# Mutations in a minibinder against a DUF5659 domain-containing protein

A phenylalanine near the N terminus of the target, a DUF5659 domain-containing protein from an uncultured bacterium, meets both helices of a 64-residue minibinder. All structures and outcomes here are computed rather than measured, and real binding may differ.

Target: MKIITKDLFEASYLMSQGMQLQNVSGDNQTVLFQFEGAEELSVLKSKYEKGRAEANVRQFRNSMNYLKDILFSKLRKHKTEEYAWDADNRRF

Starting binder: QNLKRYPVSPWMSPASEATVKRIGGEVLANASPEDNVPGEDGVSDKEAAREIVDFYEAVLAAKQ

Predicted starting complex, target first:
Amino acid sequence: MKIITKDLFEASYLMSQGMQLQNVSGDNQTVLFQFEGAEELSVLKSKYEKGRAEANVRQFRNSMNYLKDILFSKLRKHKTEEYAWDADNRRF
Amino acid sequence: QNLKRYPVSPWMSPASEATVKRIGGEVLANASPEDNVPGEDGVSDKEAAREIVDFYEAVLAAKQ
């Protein structure tokens, strides 16, 4: 089973619950996080959509920062290939 | 800060808001001295909750 989401908070939730991030794709406007799993992945997605997601706050925060770091890494690689972007910020 | 130029500007839904409030907001609202004790990774529950809520708020402001 495969779930693809552009919602960073959903991805953070899924990761905090032990789901494995399989791929990060998309462009500089929309980044997609892909998770693979079995029936548990479907259950977690349903809980999230119903507003019933629960997670350890530190685990959620750590997952969120990990996904942000991956996203920043993709941005840096993409910007390096374009070489013209170094002018406007140093956000981490 | 202009998060719209930033691809991490995640889509937000009622589920995103509910999740941030449940996981982060409730910890901040119910904070106790025990919630300020750093865990093994050096981050307390209160600090983690603050980071989650602050990031959500920044994303929300950028979409407005």

Each trial mutates the parent, the best binder so far, and is compared with it. Target residues are labelled as such; all others are the binder's.

Trial 1. Asp45→Asn neutralizes a helix 2 residue that touches target Val57 and forms a salt bridge with target Arg58. The variant ranks higher and becomes the parent. Asn45 packs against both, while target Arg58 now pairs with Asp41 and hydrogen-bonds to the Val43 backbone, which may secure the binder's loop.

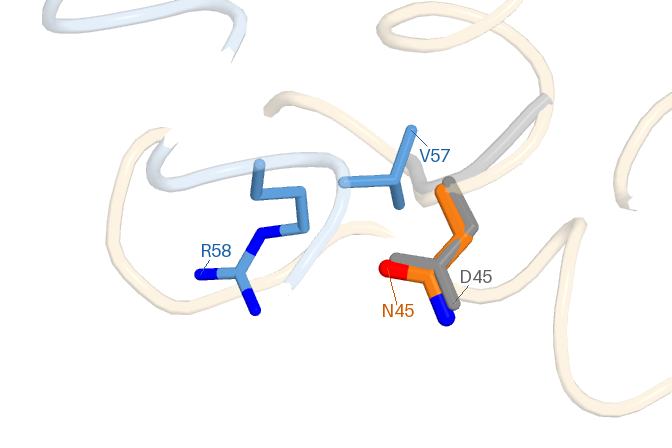
Asp45→Asn beside target Val57 and Arg58, with the old side chain gray, the new one orange and target residues blue. Dashes in these pictures mark polar contacts in a single prediction; some don't hold up in repeat predictions, and the text doesn't count them.

Trial 2. Tyr6→His, Ser9→Leu and Val43→Asp alter loops. Tyr6 touches target Leu75, Ser9 has no steady partner, and Val43 meets target Arg58 and Arg61. The ranking hardly moves, and the parent stays. His6 adds target Phe72 and Asp43 forms salt bridges with both arginines, so the contacts do not explain the lack of gain.

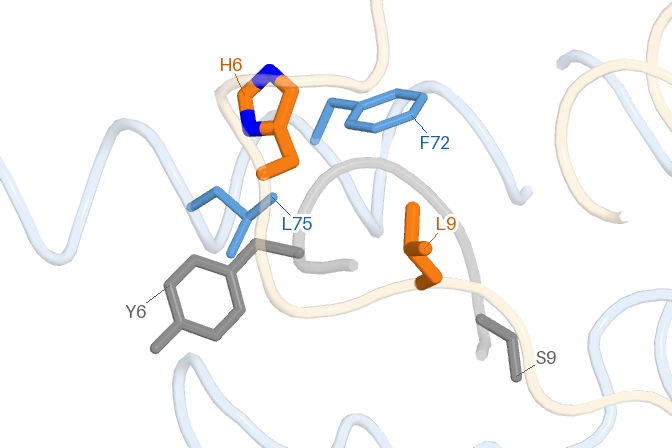
Tyr6→His and Ser9→Leu, with target Phe72 and Leu75.

Trial 3. Val8→Arg and Ser9→Ala change unengaged loop residues, while Val20→Ala shortens a helix 1 contact with target Phe9. Predicted binding is about the same, leaving the parent in place. Arg8 reaches target Asn28, Gln29 and Leu75, perhaps offsetting Ala20's fainter contact.

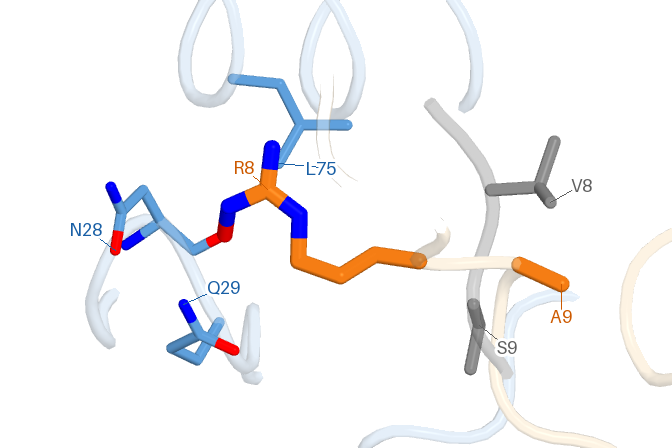
Val8→Arg and Ser9→Ala, with target Asn28, Gln29 and Leu75.

Trial 4. Ala15→Ile changes a helix 1 contact with target Tyr48 and Glu49. In helix 2, Ala48→Glu faces target Val57, Arg58 and Arg61, and Phe55→His faces target Leu8, Phe9, Met64 and Lys68. The design ranks far lower. It cannot be placed reliably on the target; crowding at the former alanines or a polar ring in a greasy patch may be responsible.

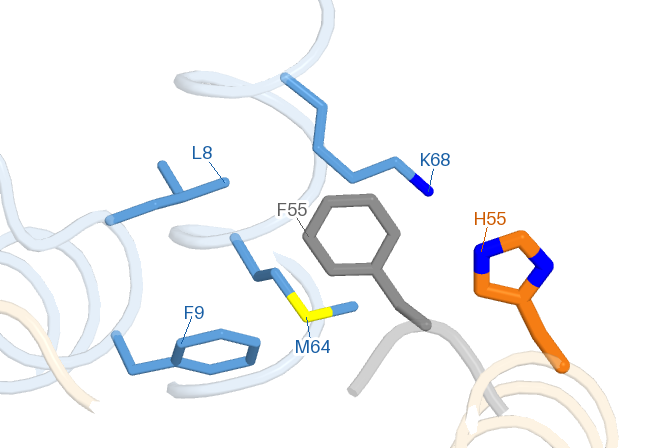
Phe55→His overlaid on the parent's pose, with target Leu8, Phe9, Met64 and Lys68.

Trial 5. Pro10→Asp and Pro33→Glu in loops, with Gly24→Ala in helix 1, replace residues lacking steady target contacts. The modelled interaction gets much stronger, and all three carry forward. The binder shifts, Asp10 forms a salt bridge with target Lys6, and Trp11 makes a backbone-to-backbone hydrogen bond with target Leu8. Charge pairing and alanine's preference for helices could both contribute.

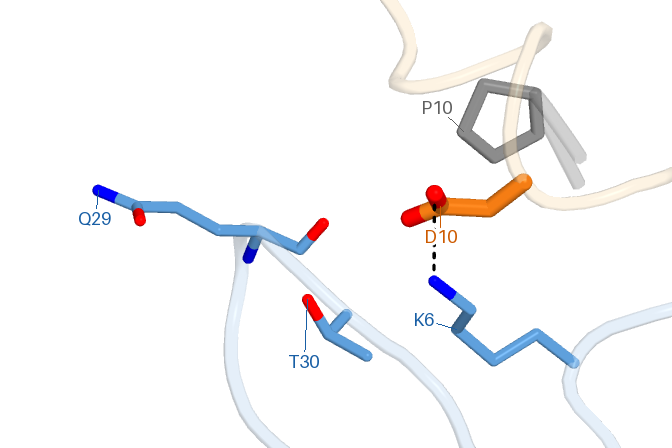
Pro10→Asp, with target Lys6, Gln29 and Thr30.

Trial 6. Ser13→Leu, Arg22→Gly and Val43→Tyr change, respectively, a loop hydrogen bond to target Asp7, helix 1 contacts with target Arg52 and Glu54, and loop contacts with target Arg58 and Arg61. A much weaker binder is expected. Leu13 cannot make the serine's bond and Gly22 disengages, although Tyr43 hydrogen-bonds to target Arg61. Glycine may also loosen the helix.

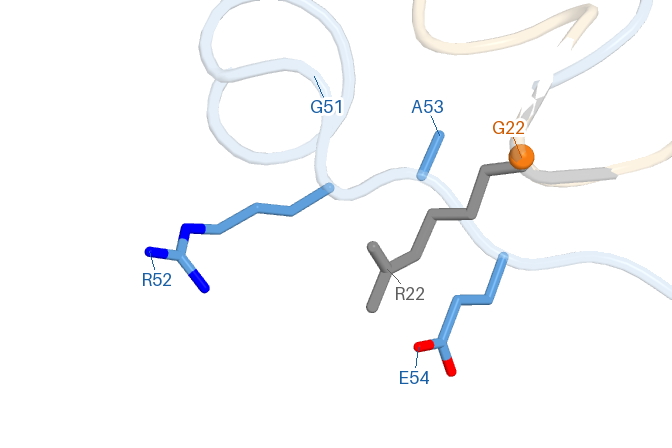
Arg22→Gly, with target Gly51 through Glu54.

Trial 7. Trp11→Met replaces a loop residue lying against target Leu71, Phe72 and Leu75, while Phe55→Ile and Tyr56→Ile replace helix 2 rings touching target Phe9. The variant ranks far lower. Met11 loses target Phe72 and Leu75, and Ile55 loses target Leu8, suggesting that smaller side chains underfill this hydrophobic surface.

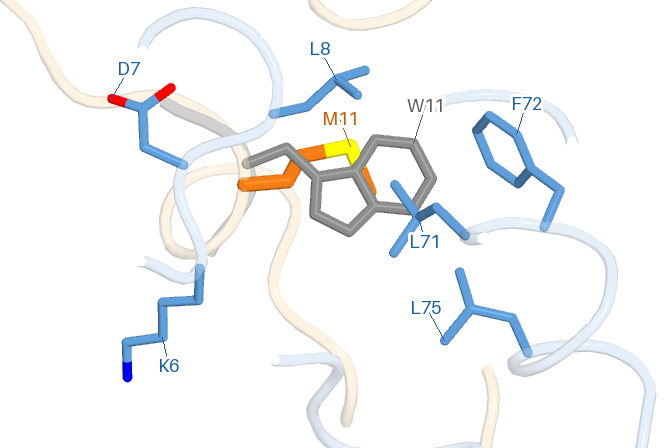
Trp11→Met, with target Leu8, Leu71, Phe72 and Leu75.

Trial 8. Helix 1 receives Ser16→Ala, Arg22→Gln and Ile23→Gln. Ser16 hydrogen-bonds to target Asp7 and Tyr48, Arg22 pairs with target Glu54, and Ile23's contacts include target Val57 and Phe60. The modelled interaction gets much weaker. The serine's side-chain bonds and the salt bridge vanish, and Gln23 trades hydrophobic packing for bonds to the target backbone, probably a poor exchange.

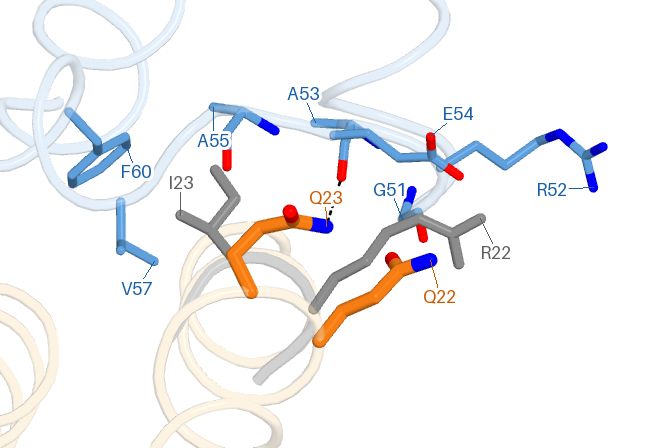
Ile23→Gln and Arg22→Gln, with target Gly51 through Ala55, Val57 and Phe60.

Trial 9. Pro7→Tyr alters a loop contact with target Gln29 and Leu75, Asp41→Gln the salt bridge to target Arg58, and Phe55→Leu the ring against target Leu8 and Phe9. This design ranks lower. Tyr7 loses target Leu75, the bridge disappears, and Leu55 retains only target Met64 and Lys68; any of these losses could matter.

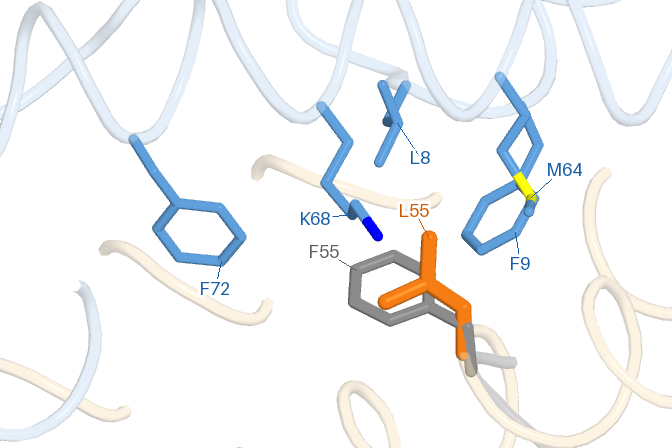
Phe55→Leu, with target Leu8, Phe9, Met64 and Lys68.

Trial 10. Val27→Ile enlarges a helix 1 contact with target Val57, Glu40→Pro changes a loop residue grazing target Arg58, and Phe55→Trp enlarges the ring beside target Leu8 and Phe9. The result is expected to be a stronger binder and becomes the parent. Ile27 and Pro40 keep the same partners, while Trp55 additionally reaches target Phe72. Fuller hydrophobic coverage is a plausible cause, though no mutation is isolated.

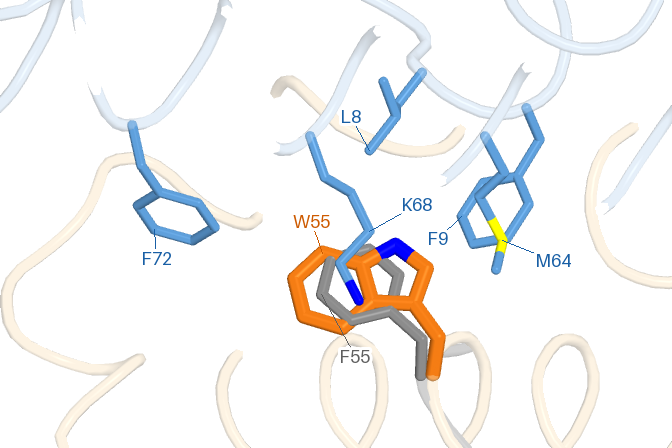
Phe55→Trp, with target Leu8, Phe9, Met64, Lys68 and Phe72.

Trial 11. Asp10→Met replaces the partner of target Lys6, while Ala48→Leu and Ala49→Tyr add bulk where helix 2 meets target Val57. The ranking drops sharply. The binder shifts, taking Met10 to target Ala55 and Val57 and pulling Leu3 and Tyr6 off target Phe72. Lost charge pairing or crowding may drive the move.

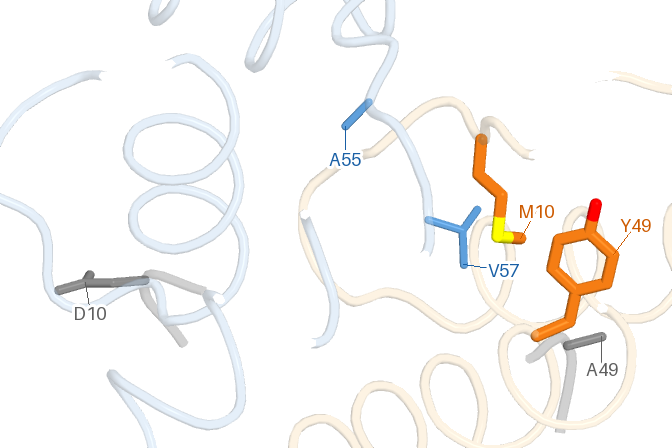
Asp10→Met and Ala49→Tyr, with target Ala55 and Val57.

Trial 12. Trp11→Val and Ser13→Asn alter loop residues bonded to target Leu8 and Asp7, respectively, and Ala48→Glu faces target Arg58 and Arg61. Predicted binding is much weaker. Glu48 pairs with both arginines, but in the shifted pose Val11 touches only target Phe9, and Asn13 and Asp10 lose their partners. The new salt bridges apparently cannot replace the loop's hold.

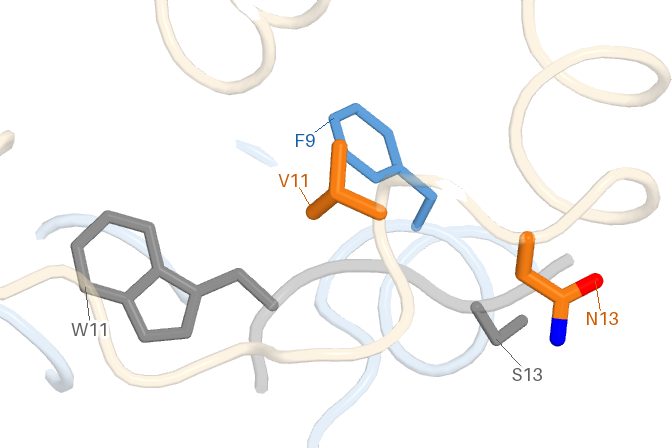
Trp11→Val and Ser13→Asn, with target Phe9.

Trial 13. Tyr6→Met changes a loop contact with target Phe72 and Leu75, while Met12→Tyr in the same loop and Trp55→Ile change neighbours of target Phe9. The variant ranks far below the parent. Tyr12 keeps its contact, but Met6 detaches and Ile55 loses target Leu8 and Phe72, again suggesting that this surface favors broad rings.

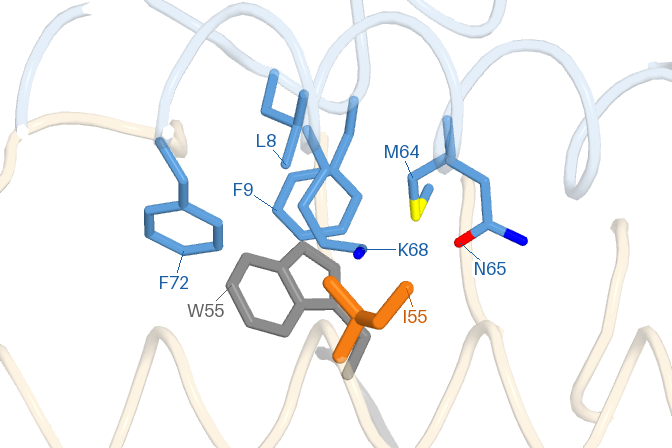
Trp55→Ile, with target Leu8, Phe9, Met64, Lys68 and Phe72.

Trial 14. Asp10→Ala, Arg22→Lys and, in helix 2, Glu51→Leu change the salt-bridge partners of target Lys6, Glu54 and Arg61, respectively. The modelled interaction gets weaker. Each still touches its partner, but the bridges are gone, as are hydrogen bonds to target Gly51 and Asn65. The combined polar losses probably account for the decline.

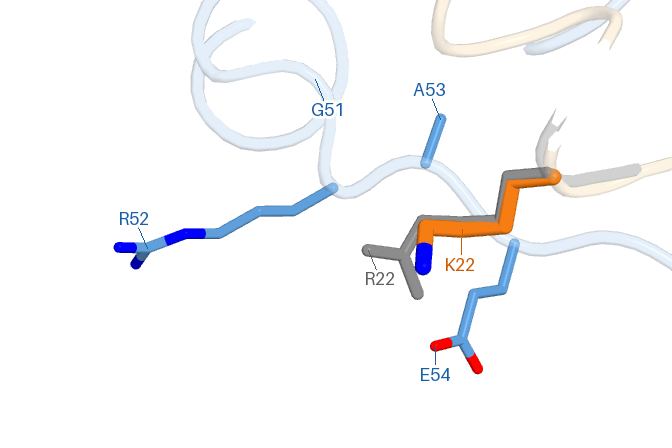
Arg22→Lys, with target Gly51 through Glu54.

Trial 15. Ser13→Arg replaces a partner of target Asp7, Ala15→Gln a neighbour of target Tyr48 and Glu49, and Val20→Tyr a contact with target Phe9. The design ranks lower. Arg13 pairs with target Asp7, Glu10 and Glu49, and Gln15 hydrogen-bonds to the last. However, Arg13 nears the like charge of target Lys45 and Tyr20 leaves target Phe9, which may outweigh those gains.

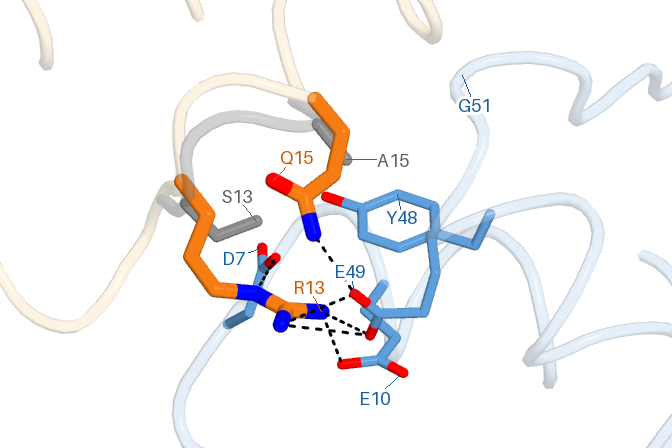
Ser13→Arg and Ala15→Gln, with target Asp7, Glu10, Tyr48 and Glu49.

Trial 16. Tyr6→Glu puts a charge beside target Phe72 and Leu75, Ser16→Lys lengthens a residue bonded to target Asp7 and Tyr48, and Tyr56→Phe trims a ring on target Phe9. This is expected to be a much weaker binder. Lys16 pairs with target Asp7, but Glu6 disengages and Trp11 loses target Leu8, Leu71 and Phe72. Misplaced charge or bulk may dislodge the loop.

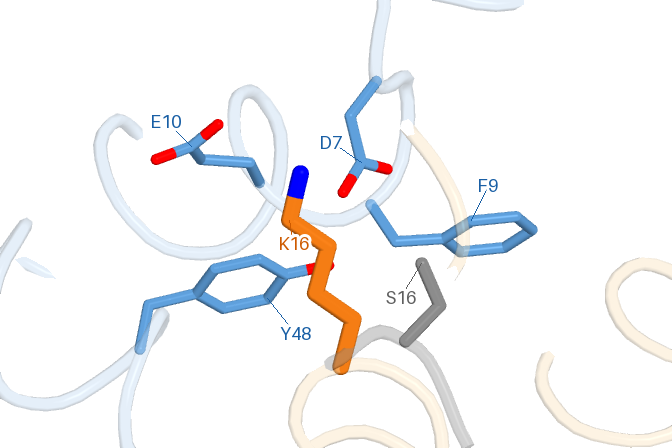
Ser16→Lys, with target Asp7, Phe9, Glu10 and Tyr48.

Trial 17. In helix 2, Ala48→Leu and Glu51→Asp alter neighbours of target Arg61, and Tyr56→Leu a contact with target Phe9. The ranking is essentially level, so the parent remains. Both leucines keep the earlier contacts, and Asp51 retains the salt bridge while losing target Asn65. These positions seem tolerant when packing and charge are preserved.

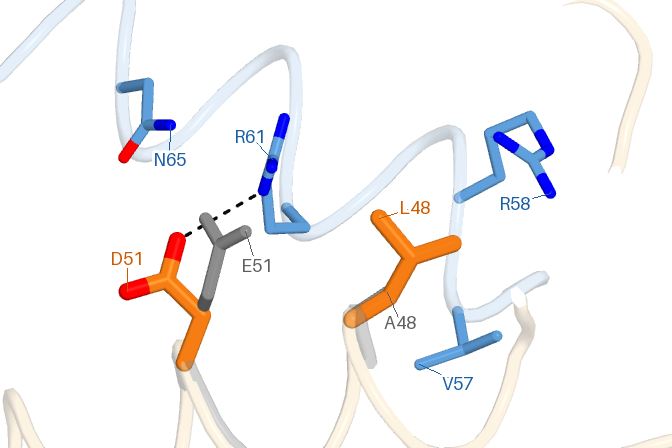
Ala48→Leu and Glu51→Asp, with target Val57, Arg58, Arg61 and Asn65.

Trial 18. Arg22→Leu replaces a side chain that bonds to the backbone of target Gly51 and pairs with target Glu54. The modelled interaction changes little, and the parent is retained. Leu22 lies along target Arg52, Ala53 and Glu54, suggesting that packing can substitute for the polar bonds here.

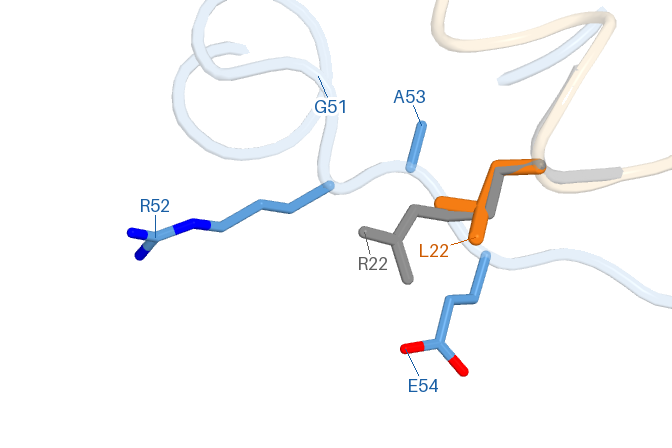
Arg22→Leu, with target Gly51 through Glu54.

Trial 19. Leu3→His, Asp10→Tyr and Ser13→Ala change loop contacts with target Phe72, Lys6 and Asp7, respectively. The variant ranks far lower. His3 and Tyr10 find no steady partner, Ala13 only grazes target Asp7, and Trp11 loses its backbone bond as the binder shifts. The loop's contacts probably support one another.

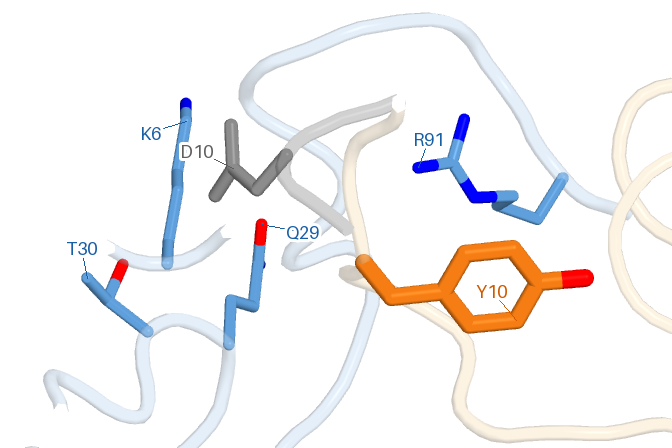
Asp10→Tyr, with target Lys6, Gln29, Thr30 and Arg91.

The best design comes from trial 10 and ranks far above the start. It carries Pro10→Asp, Gly24→Ala, Val27→Ile, Pro33→Glu, Glu40→Pro, Asp45→Asn and Phe55→Trp.

Final binder: QNLKRYPVSDWMSPASEATVKRIAGEILANASEEDNVPGPDGVSNKEAAREIVDWYEAVLAAKQ

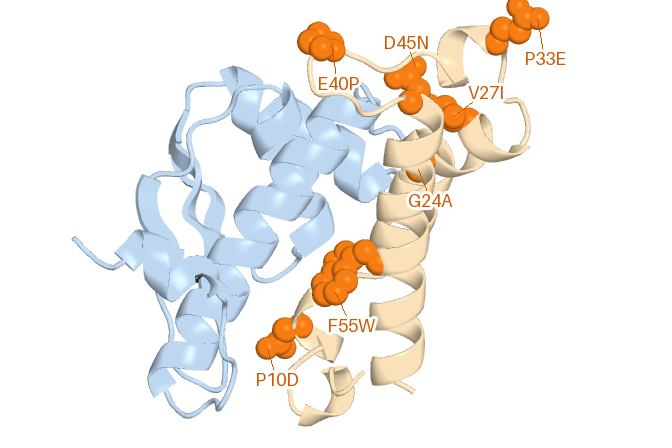
The final complex, with the target pale blue, the binder pale orange and mutated side chains as orange spheres.

The predictions favor aromatic coverage of target Leu8, Phe9, Met64, Leu71, Phe72 and Leu75, supplied by tryptophans at binder positions 11 and 55 and a ring at 6. They also favor Asp10 opposite target Lys6, small hydrogen-bonding serines at 13 and 16 beside target Asp7, hydrophobic Ile23 against target Val57 and Phe60, and neutral Asn45 beside target Arg58. Only the last preference rests on a single mutation; the others are inferred from combinations.

Position 22 accepts arginine or leucine, and positions 48 and 56 appear to tolerate leucine. The predictions argue against smaller side chains at 11 or 55, larger ones at 13 or 16, losing the acid at 10, and glutamate at 48, whose added salt bridges do not make up for a displaced N-terminal loop.